# Fitting a nanobody to a Roseomonas KTSC domain

A surface of strands and loops that mixes charged and oily side chains poses a chemical problem. A binder has to cover nonpolar patches while compensating the polar groups it strips of water. Here that surface belonged to a KTSC domain-containing protein from Roseomonas, and the binder was a nanobody.

Target sequence: MPQLNSSAIERIEHDPGSSLLAVWFRQESGRQRGPYLFQGVPRMLYEEFARSPSPGSFYNRRIKDRFRIAAWTDDPAGASLPGP

Starting nanobody: QVQLVESGGGLVQAGASLRLSCAASGSIDISTVRQMGWYRQAPGKQRELVAAIASDNGKTNYADSVKGRFTISRDRAKNMVYLQMNSLKPEDTAVYYCNFMVIIDNRIRASWGQGTQVTVSS

A model of the two together, with the target as the first chain:
Amino acid sequence: MPQLNSSAIERIEHDPGSSLLAVWFRQESGRQRGPYLFQGVPRMLYEEFARSPSPGSFYNRRIKDRFRIAAWTDDPAGASLPGP
Amino acid sequence: QVQLVESGGGLVQAGASLRLSCAASGSIDISTVRQMGWYRQAPGKQRELVAAIASDNGKTNYADSVKGRFTISRDRAKNMVYLQMNSLKPEDTAVYYCNFMVIIDNRIRASWGQGTQVTVSS
């Protein structure tokens, strides 16, 4: 898909007590999607993600489909995980 | 500021049931709460998710080790969350913590209770 950069990672946050990783995406339209909550993400992996020069690639290689998504409320648009 | 108080823990024999309750009090904007849940921590182990329920649609998520034995539920009118724990095993021994996860200004904020001890003897 030639439009892999149509959704960019806008922000990430991590809660050490719960090991939850939150990821917000931004679509080409400028619309924010998320946050999407990933369970069981170690603090060290979050720190690697936060320092990555290529966050989208990091997400696809190390986060996507590797951690269970926390229970989630459907939102009006992009309620499911964003597809690369 | 929200305060979370757990209750319902105790010492029980393997095979028994317990129901944990978590009461939320104080000023809370329920529209900012994304997840309510239960975590547990055994001595020498990391805190782990037990069960979570999404605030808006009620979808649930469980640790594999408790599926089929534990059930999370909520009473939205009373700001209560519950954990029904059936067929308890010694491996379930831990301090159980209630957690409300809020999102404010694109930041995660967690509220935690003080914890309630659950001890399951063989």
């Amino acid at each position: 898909m030639p439009q892999l950069n149509s959704s960019a990672i806008e922000r990430i946050e991590h809660d050490p007590g719960s090991s939850l990783l939150a990821v917000w995406f931004r679509q080409e339209s400028g619309r924010q999607r998320g946050p999407y909550l990933f369970q069981g993400v170690p603090r060290m992996l979050y720190e690697e993600f936060a320092r990555s020069p290529s966050p989208g690639s990091f997400y696809n290689r190390r986060i996507k489909d590797r951690f269970r998504i926390a229970a989630w409320t459907d939102d009006p648009a992009g309620a499911s995980l964003p597809g690369p | 500021q929200v305060q979370l108080v757990e209750s319902g823990g105790g010492l029980v024999q393997a095979g028994a049931s317990l129901r944990l309750s978590c009461a939320a009090s104080g000023s809370i904007d329920i529209s900012t709460v994304r997840q309510m849940g239960w975590y547990r921590q055994a001595p020498g182990k990391q805190r782990e998710l037990v069960a979570a329920i999404a605030s808006d649609n009620g979808k649930t998520n469980y640790a594999d080790s408790v599926k089929g034995r534990f059930t999370i539920s909520r009473d939205r009118a009373k700001n209560m969350v519950y954990l029904q724990m059936n067929s308890l095993k010694p491996e379930d021994t831990a301090v159980y913590y209630c957690n409300f996860m809020v999102i404010i200004d694109n930041r995660i904020r967690a509220s935690w209770g003080q914890g309630t001890q659950v001890t399951v003897s063989s």

All structures and changes in binding were computed, and none was measured at the bench. Residues are numbered sequentially along each chain, without an antibody numbering scheme. Each mutant was compared with the parent sequence, meaning the best design up to that point. The first parent, the starting nanobody, could not be placed reliably on the target.

## 1. S55N

S55N, in CDR2, left predicted affinity essentially unchanged. The asparagine offered a longer polar side chain but found no consistent partner on the target, and the mutation was not kept.

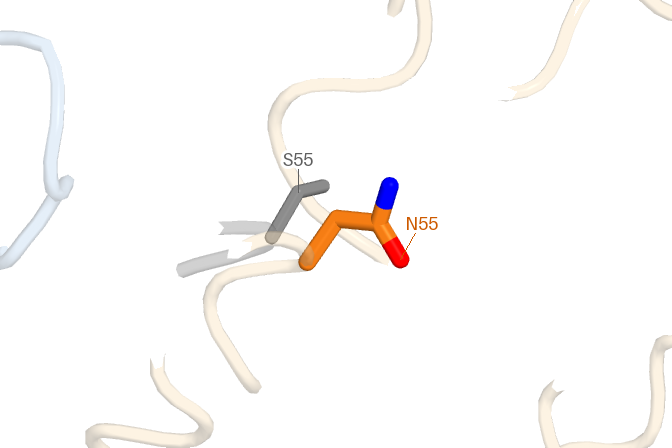
S55N, with the old side chain gray and the new one orange; target residues, blue in close-ups, are too distant to appear here. Throughout, dashed lines are the polar contacts of just the one model drawn; the discussion ignores those that don't recur across predictions.

## 2. M101N/A110H

The CDR3 pair M101N/A110H was predicted to diminish binding. It exchanged a flexible nonpolar side chain for an amide and a methyl group for an imidazole ring. Neither mutant nor parent had a dependable placement, so contacts could not explain the decline. Both mutations were dropped.

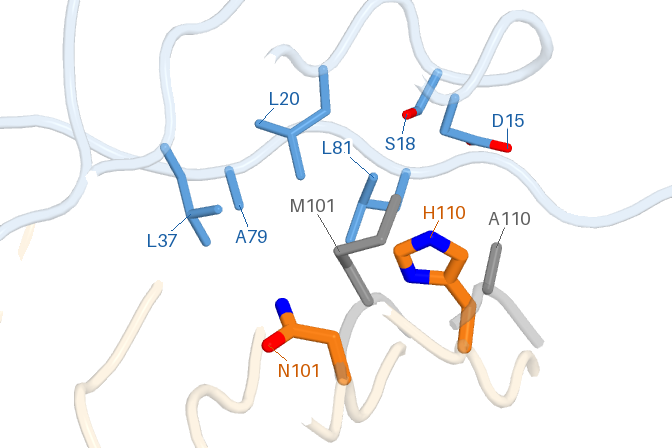
M101N/A110H with target residues D15, S18, L20 and L37.

## 3. K59Y/A110K

With K59Y/A110K, the modelled interface improved, and the nanobody took up a defined position. In CDR2, Y59 rested against target R68 and I69, whose hydrocarbon portions can suit an aromatic ring. In CDR3, K110 formed a salt bridge with target D15, which alanine cannot do. The comparison could not divide the credit, and both mutations entered the parent sequence.

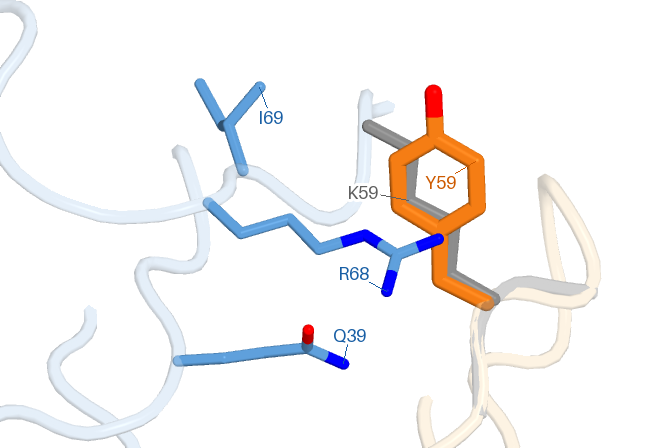
K59Y beside target Q39, R68 and I69, with the old binder laid onto the new pose.

## 4. N61D/I103L

Predicted affinity fell sharply with N61D/I103L. In the parent, N61 of CDR2 had grazed target S18, while I103 of CDR3 lay against target W24 and P35. The mutant lost its defined position and was discarded. The added negative charge may have been unwelcome, or leucine's different branching may have fitted those rings poorly.

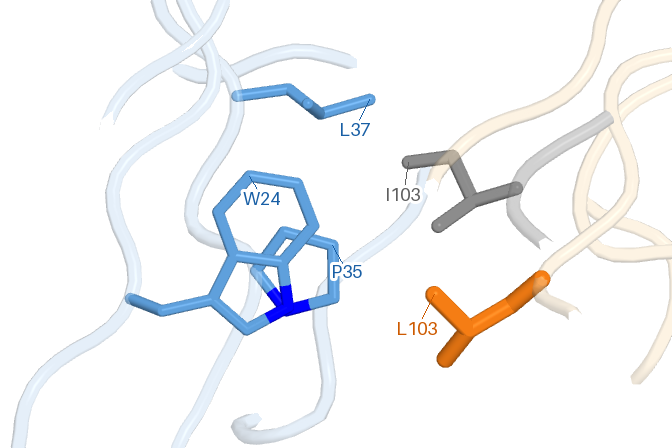
I103L with target W24, P35 and L37.

## 5. A54S/M101Y

The A54S/M101Y mutant was expected to be a much weaker binder. A54 in CDR2 had touched target A70, and M101 in CDR3 had met target D15 and L20, but no trustworthy placement remained. Serine added polarity at a small nonpolar contact, and tyrosine put a rigid ring where a pliable chain had been. Either could have been responsible, and neither was retained.

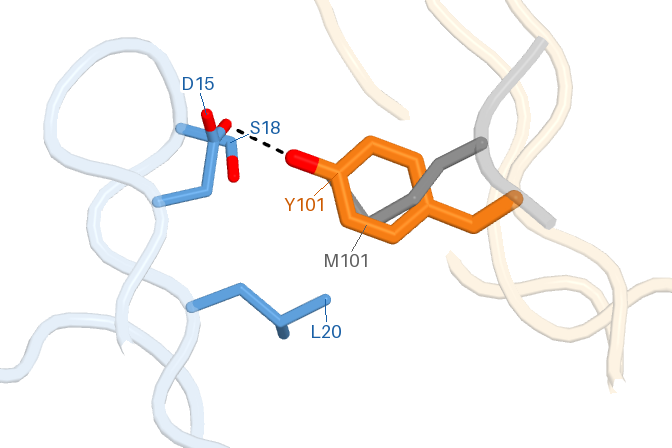
M101Y with target D15, S18 and L20.

## 6. R34A

R34A, in CDR1, made little difference to predicted binding. Arginine had stretched along target L37 and W72, whereas alanine only brushed L37. Binder Y39, Y59 and M101 also lost packing against target G17, I69 and L20, respectively. These contacts were apparently dispensable in this setting, but the parent sequence stayed as it was.

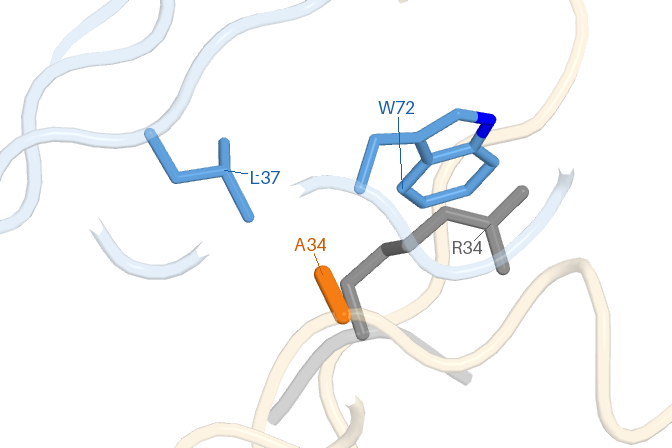
R34A with target L37 and W72.

## 7. N57T/R107V/K110S

The modelled interface held roughly level with N57T/R107V/K110S. In CDR2, N57 had hydrogen-bonded to the backbone of target I69 and touched A70, while T57 merely skimmed target T73. In CDR3, valine removed a positive charge near target R11 without making a lasting contact, and S110 replaced the salt bridge to target D15 with a hydrogen bond.

The nanobody shifted, bringing its A54 and Y59 against target A71. Gains and losses may have cancelled, and the set was not adopted.

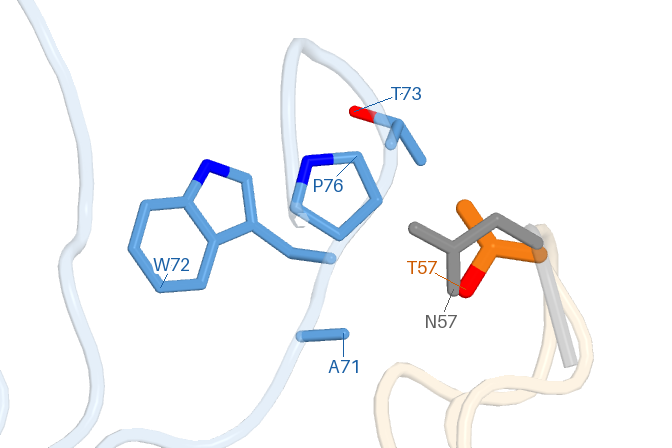
N57T near target A71, W72, T73 and P76, with the old binder laid onto the new pose.

## 8. R34L/N57I/R107E

R34L/N57I/R107E was predicted to diminish binding greatly, and it was rejected. The mutant had no reliable placement. Isoleucine could not supply the side-chain hydrogen bond from binder N57 to target I69, although mutant 7 had tolerated that loss. Leucine reshaped the side chain facing target L37 and W72, and glutamate might even have attracted target R11. The old contacts therefore identified no single cause.

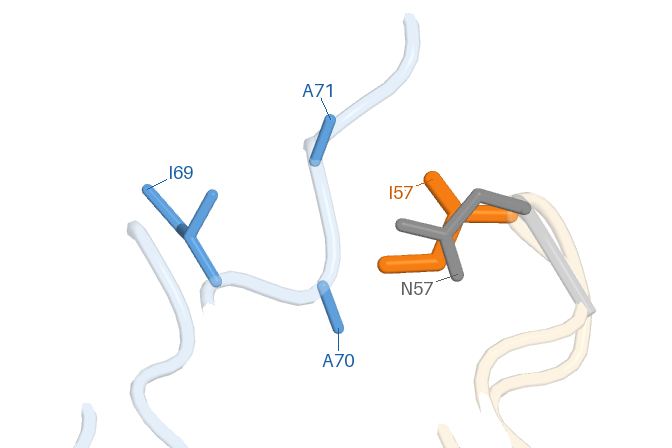
N57I near target I69, A70 and A71, with the mutant laid onto the earlier design's pose.

## 9. Y59K/K110S

Predicted affinity stayed about the same with Y59K/K110S. Binder position 59 left target R68 and I69 for A71, and S110 hydrogen-bonded to target D15. As the nanobody moved, its Y62 gained a backbone hydrogen bond to target R68, and its D64 formed a salt bridge with that arginine.

This mutant differed from the start only by A110S, so neither the tyrosine nor the salt bridge to target D15 seemed essential to the earlier gain. The parent kept Y59 and K110.

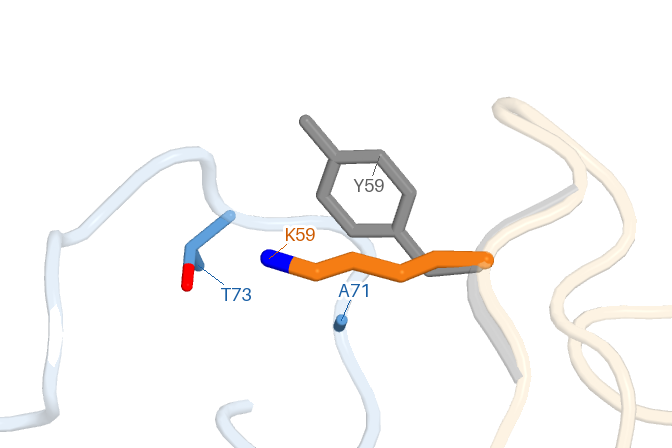
Y59K near target A71 and T73, with the old binder laid onto the new pose.

## 10. R34A/A54P/I108M

R34A/A54P/I108M was predicted to boost binding, and it became the parent sequence. In CDR3, M108 preserved isoleucine's backbone hydrogen bond to target E13 and its packing against E13 and H14, while also reaching target D15 and A22. P54 still touched target A70, and A34 only grazed target L37 and W72. Binder N57 traded its bond to target I69 for a backbone pairing with A71.

Methionine's longer, unbranched chain may have followed the surface better, and proline may have stiffened CDR2. Since R34A alone had been neutral, the benefit probably required at least one of its companions.

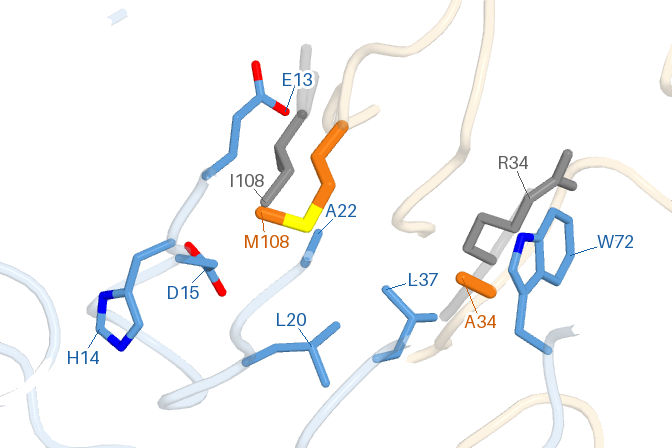
I108M and R34A with target E13, H14, D15, A22, L37 and W72.

## 11. I103F/N106M

The modelled interface deteriorated with I103F/N106M, both in CDR3. F103 spread over target A22, W24, P35 and L37, where isoleucine had touched P35 and W72. M106 also packed more widely and kept the backbone bond to target R11, but gave up asparagine's hydrogen bond to target Q32.

Backbone bonds from binder N57 to target A71 and from binder M108 to target E13 disappeared too. The extra bulk plausibly disturbed hydrogen bonding more than it helped packing, and the pair was dropped.

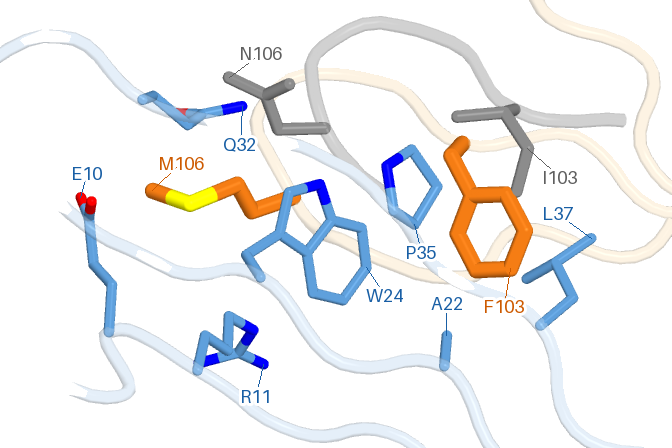
N106M and I103F with target R11, A22, W24, Q32, P35 and L37.

## 12. G58A

G58A, in CDR2, gave what was expected to be a weaker binder. Glycine had lightly touched target Q39 and R68, and alanine made no persistent contact. Its neighbours N57 and Y59 lost backbone hydrogen bonds to target A71 and Q39, although other bonds appeared. Glycine permits backbone angles that alanine disfavors, so the methyl group may have distorted the loop. G58 stayed.

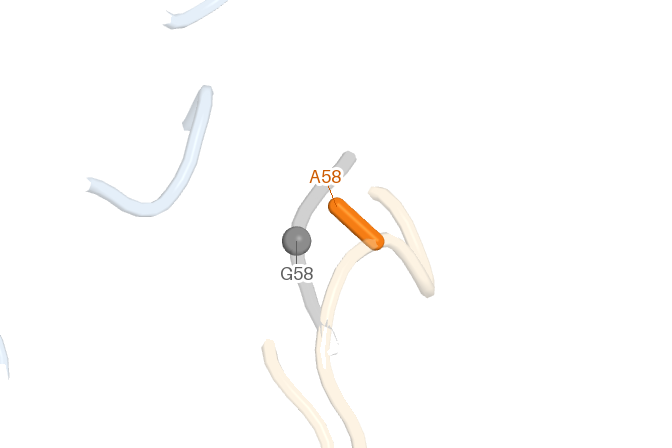
G58A, with the old binder laid onto the new pose and no target residue near enough to draw.

## 13. K110S

Predicted affinity rose markedly with K110S alone, and the mutation was carried forward. Serine surrendered the salt bridge and scarcely reached target D15. The nanobody repositioned, with its Q35 settling against target L20 and its framework Y39 moving a hydrogen bond from target D15 to the backbone of S18.

The smaller side chain may have allowed a better overall fit. The same mutation had brought no net gain in mutants 7 and 9, suggesting that its value depended on the surrounding sequence.

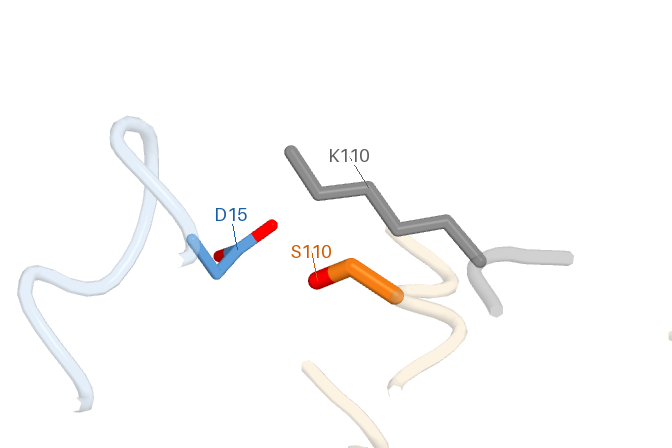
K110S with target D15.

## 14. N57S

N57S had no appreciable effect on the modelled interface. By now binder residue 57 lay against target W72 and shared a backbone-to-backbone hydrogen bond with it, and serine preserved both interactions. A main-chain bond needs no particular side chain, which probably explained the tolerance. The parent retained asparagine.

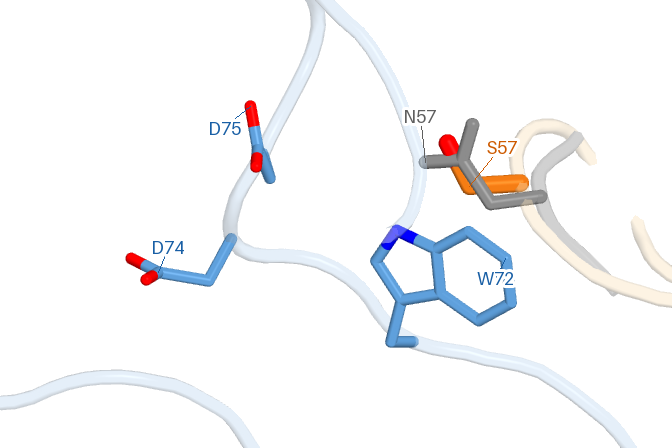
N57S with target W72, D74 and D75.

## 15. Q35L/V102L

The Q35L/V102L mutant was expected to be a stronger binder, and it replaced the parent sequence. In CDR1, glutamine had contacted target L20, while leucine covered L20, A70 and A71, a nonpolar patch well matched to it. Binder Y39 lost its hydrogen bond to target S18.

CDR3 position 102 had no regular target contact before or after. Q35L was thus the likelier contributor, though an effect of L102 on loop shape could not be excluded.

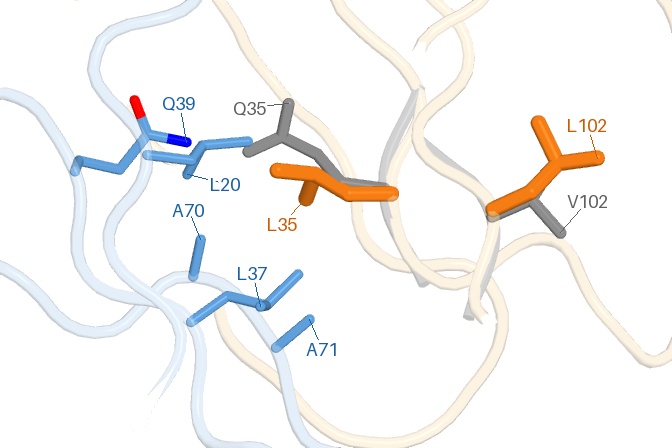
Q35L/V102L with target L20, L37, Q39, A70 and A71.

## 16. M101T/S110H

With M101T/S110H, the modelled interface deteriorated severely. Methionine had spanned target D15 and L20, but the shorter threonine hardly reached L20. Histidine pressed against target D15, and the nanobody shifted, taking its L35 off target A70 and A71.

As in mutant 2, a shorter polar residue at 101 had arrived with histidine at 110. Lost nonpolar reach and added bulk were both plausible causes, and neither mutation was kept.

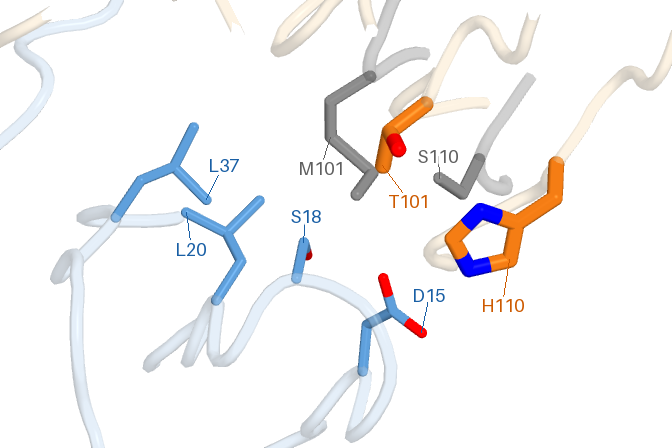
M101T/S110H with target D15, S18, L20 and L37.

## 17. L35W/N61T

Predicted affinity fell with L35W/N61T, so the pair was set aside. Tryptophan touched target L20, A70 and A71, just as leucine had. N61 had lain against target R68 and hydrogen-bonded to the backbone of I69, whereas threonine engaged target Q39. Binder Y62 also lost its backbone bond to target R68. The cost may have come from loosening this loop contact or from accommodating the large indole.

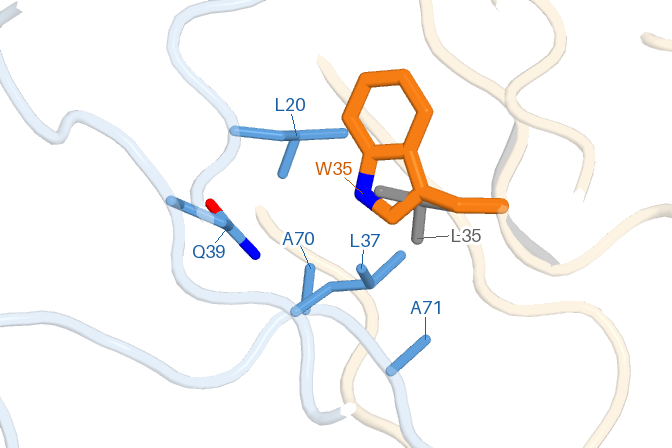
L35W with target L20, L37, Q39, A70 and A71.

## The final design and what the target wants

Mutant 15 was the best overall. It carried R34A/Q35L/A54P/K59Y/V102L/I108M/A110S relative to the start, had a confidently modelled interface, and was expected to be a much stronger binder.

Final nanobody: QVQLVESGGGLVQAGASLRLSCAASGSIDISTVALMGWYRQAPGKQRELVAAIPSDNGYTNYADSVKGRFTISRDRAKNMVYLQMNSLKPEDTAVYYCNFMLIIDNRMRSSWGQGTQVTVSS

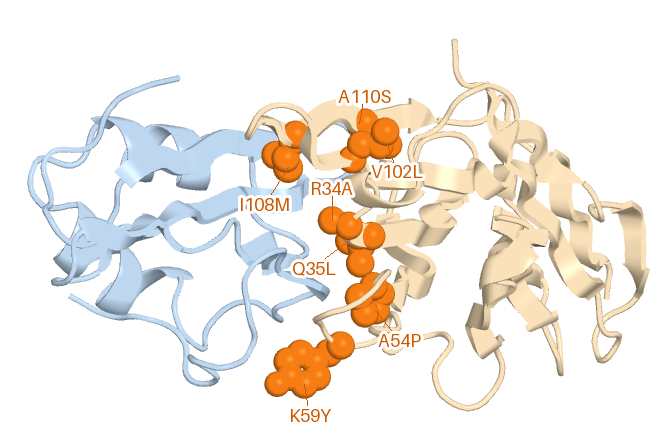
The final complex, with the target pale blue, the binder pale orange and side chains that differ from the start as orange spheres.

The predictions favored medium-sized nonpolar side chains over the target's strands. Binder L35 covered target L20, A70 and A71, and binder I103 met target P35. The binder's flexible M101 reached target D15 and L20, while its M108 extended across target E13, H14, D15, A22 and L37.

Hydrogen bonds flanked this packing. Binder N57, Y59, N61 and Y62 followed the target from R68 to W72, largely through backbone bonds, with glycine preferred at 58 and either asparagine or serine accepted at 57. In CDR3, N106 and M108 made backbone bonds to target R11 and E13, the polar N106 also bonded to target W24 and Q32, and R107 paired with target E13. At binder position 110, a small serine was ultimately favored over a salt-bridging lysine.

The predictions argued against alanine at binder position 58 and against the tested combinations that replaced M101, I103 or N61, although those residues were never changed alone. They also disfavored R34L/N57I/R107E, and broader packing that came at the expense of backbone hydrogen bonds.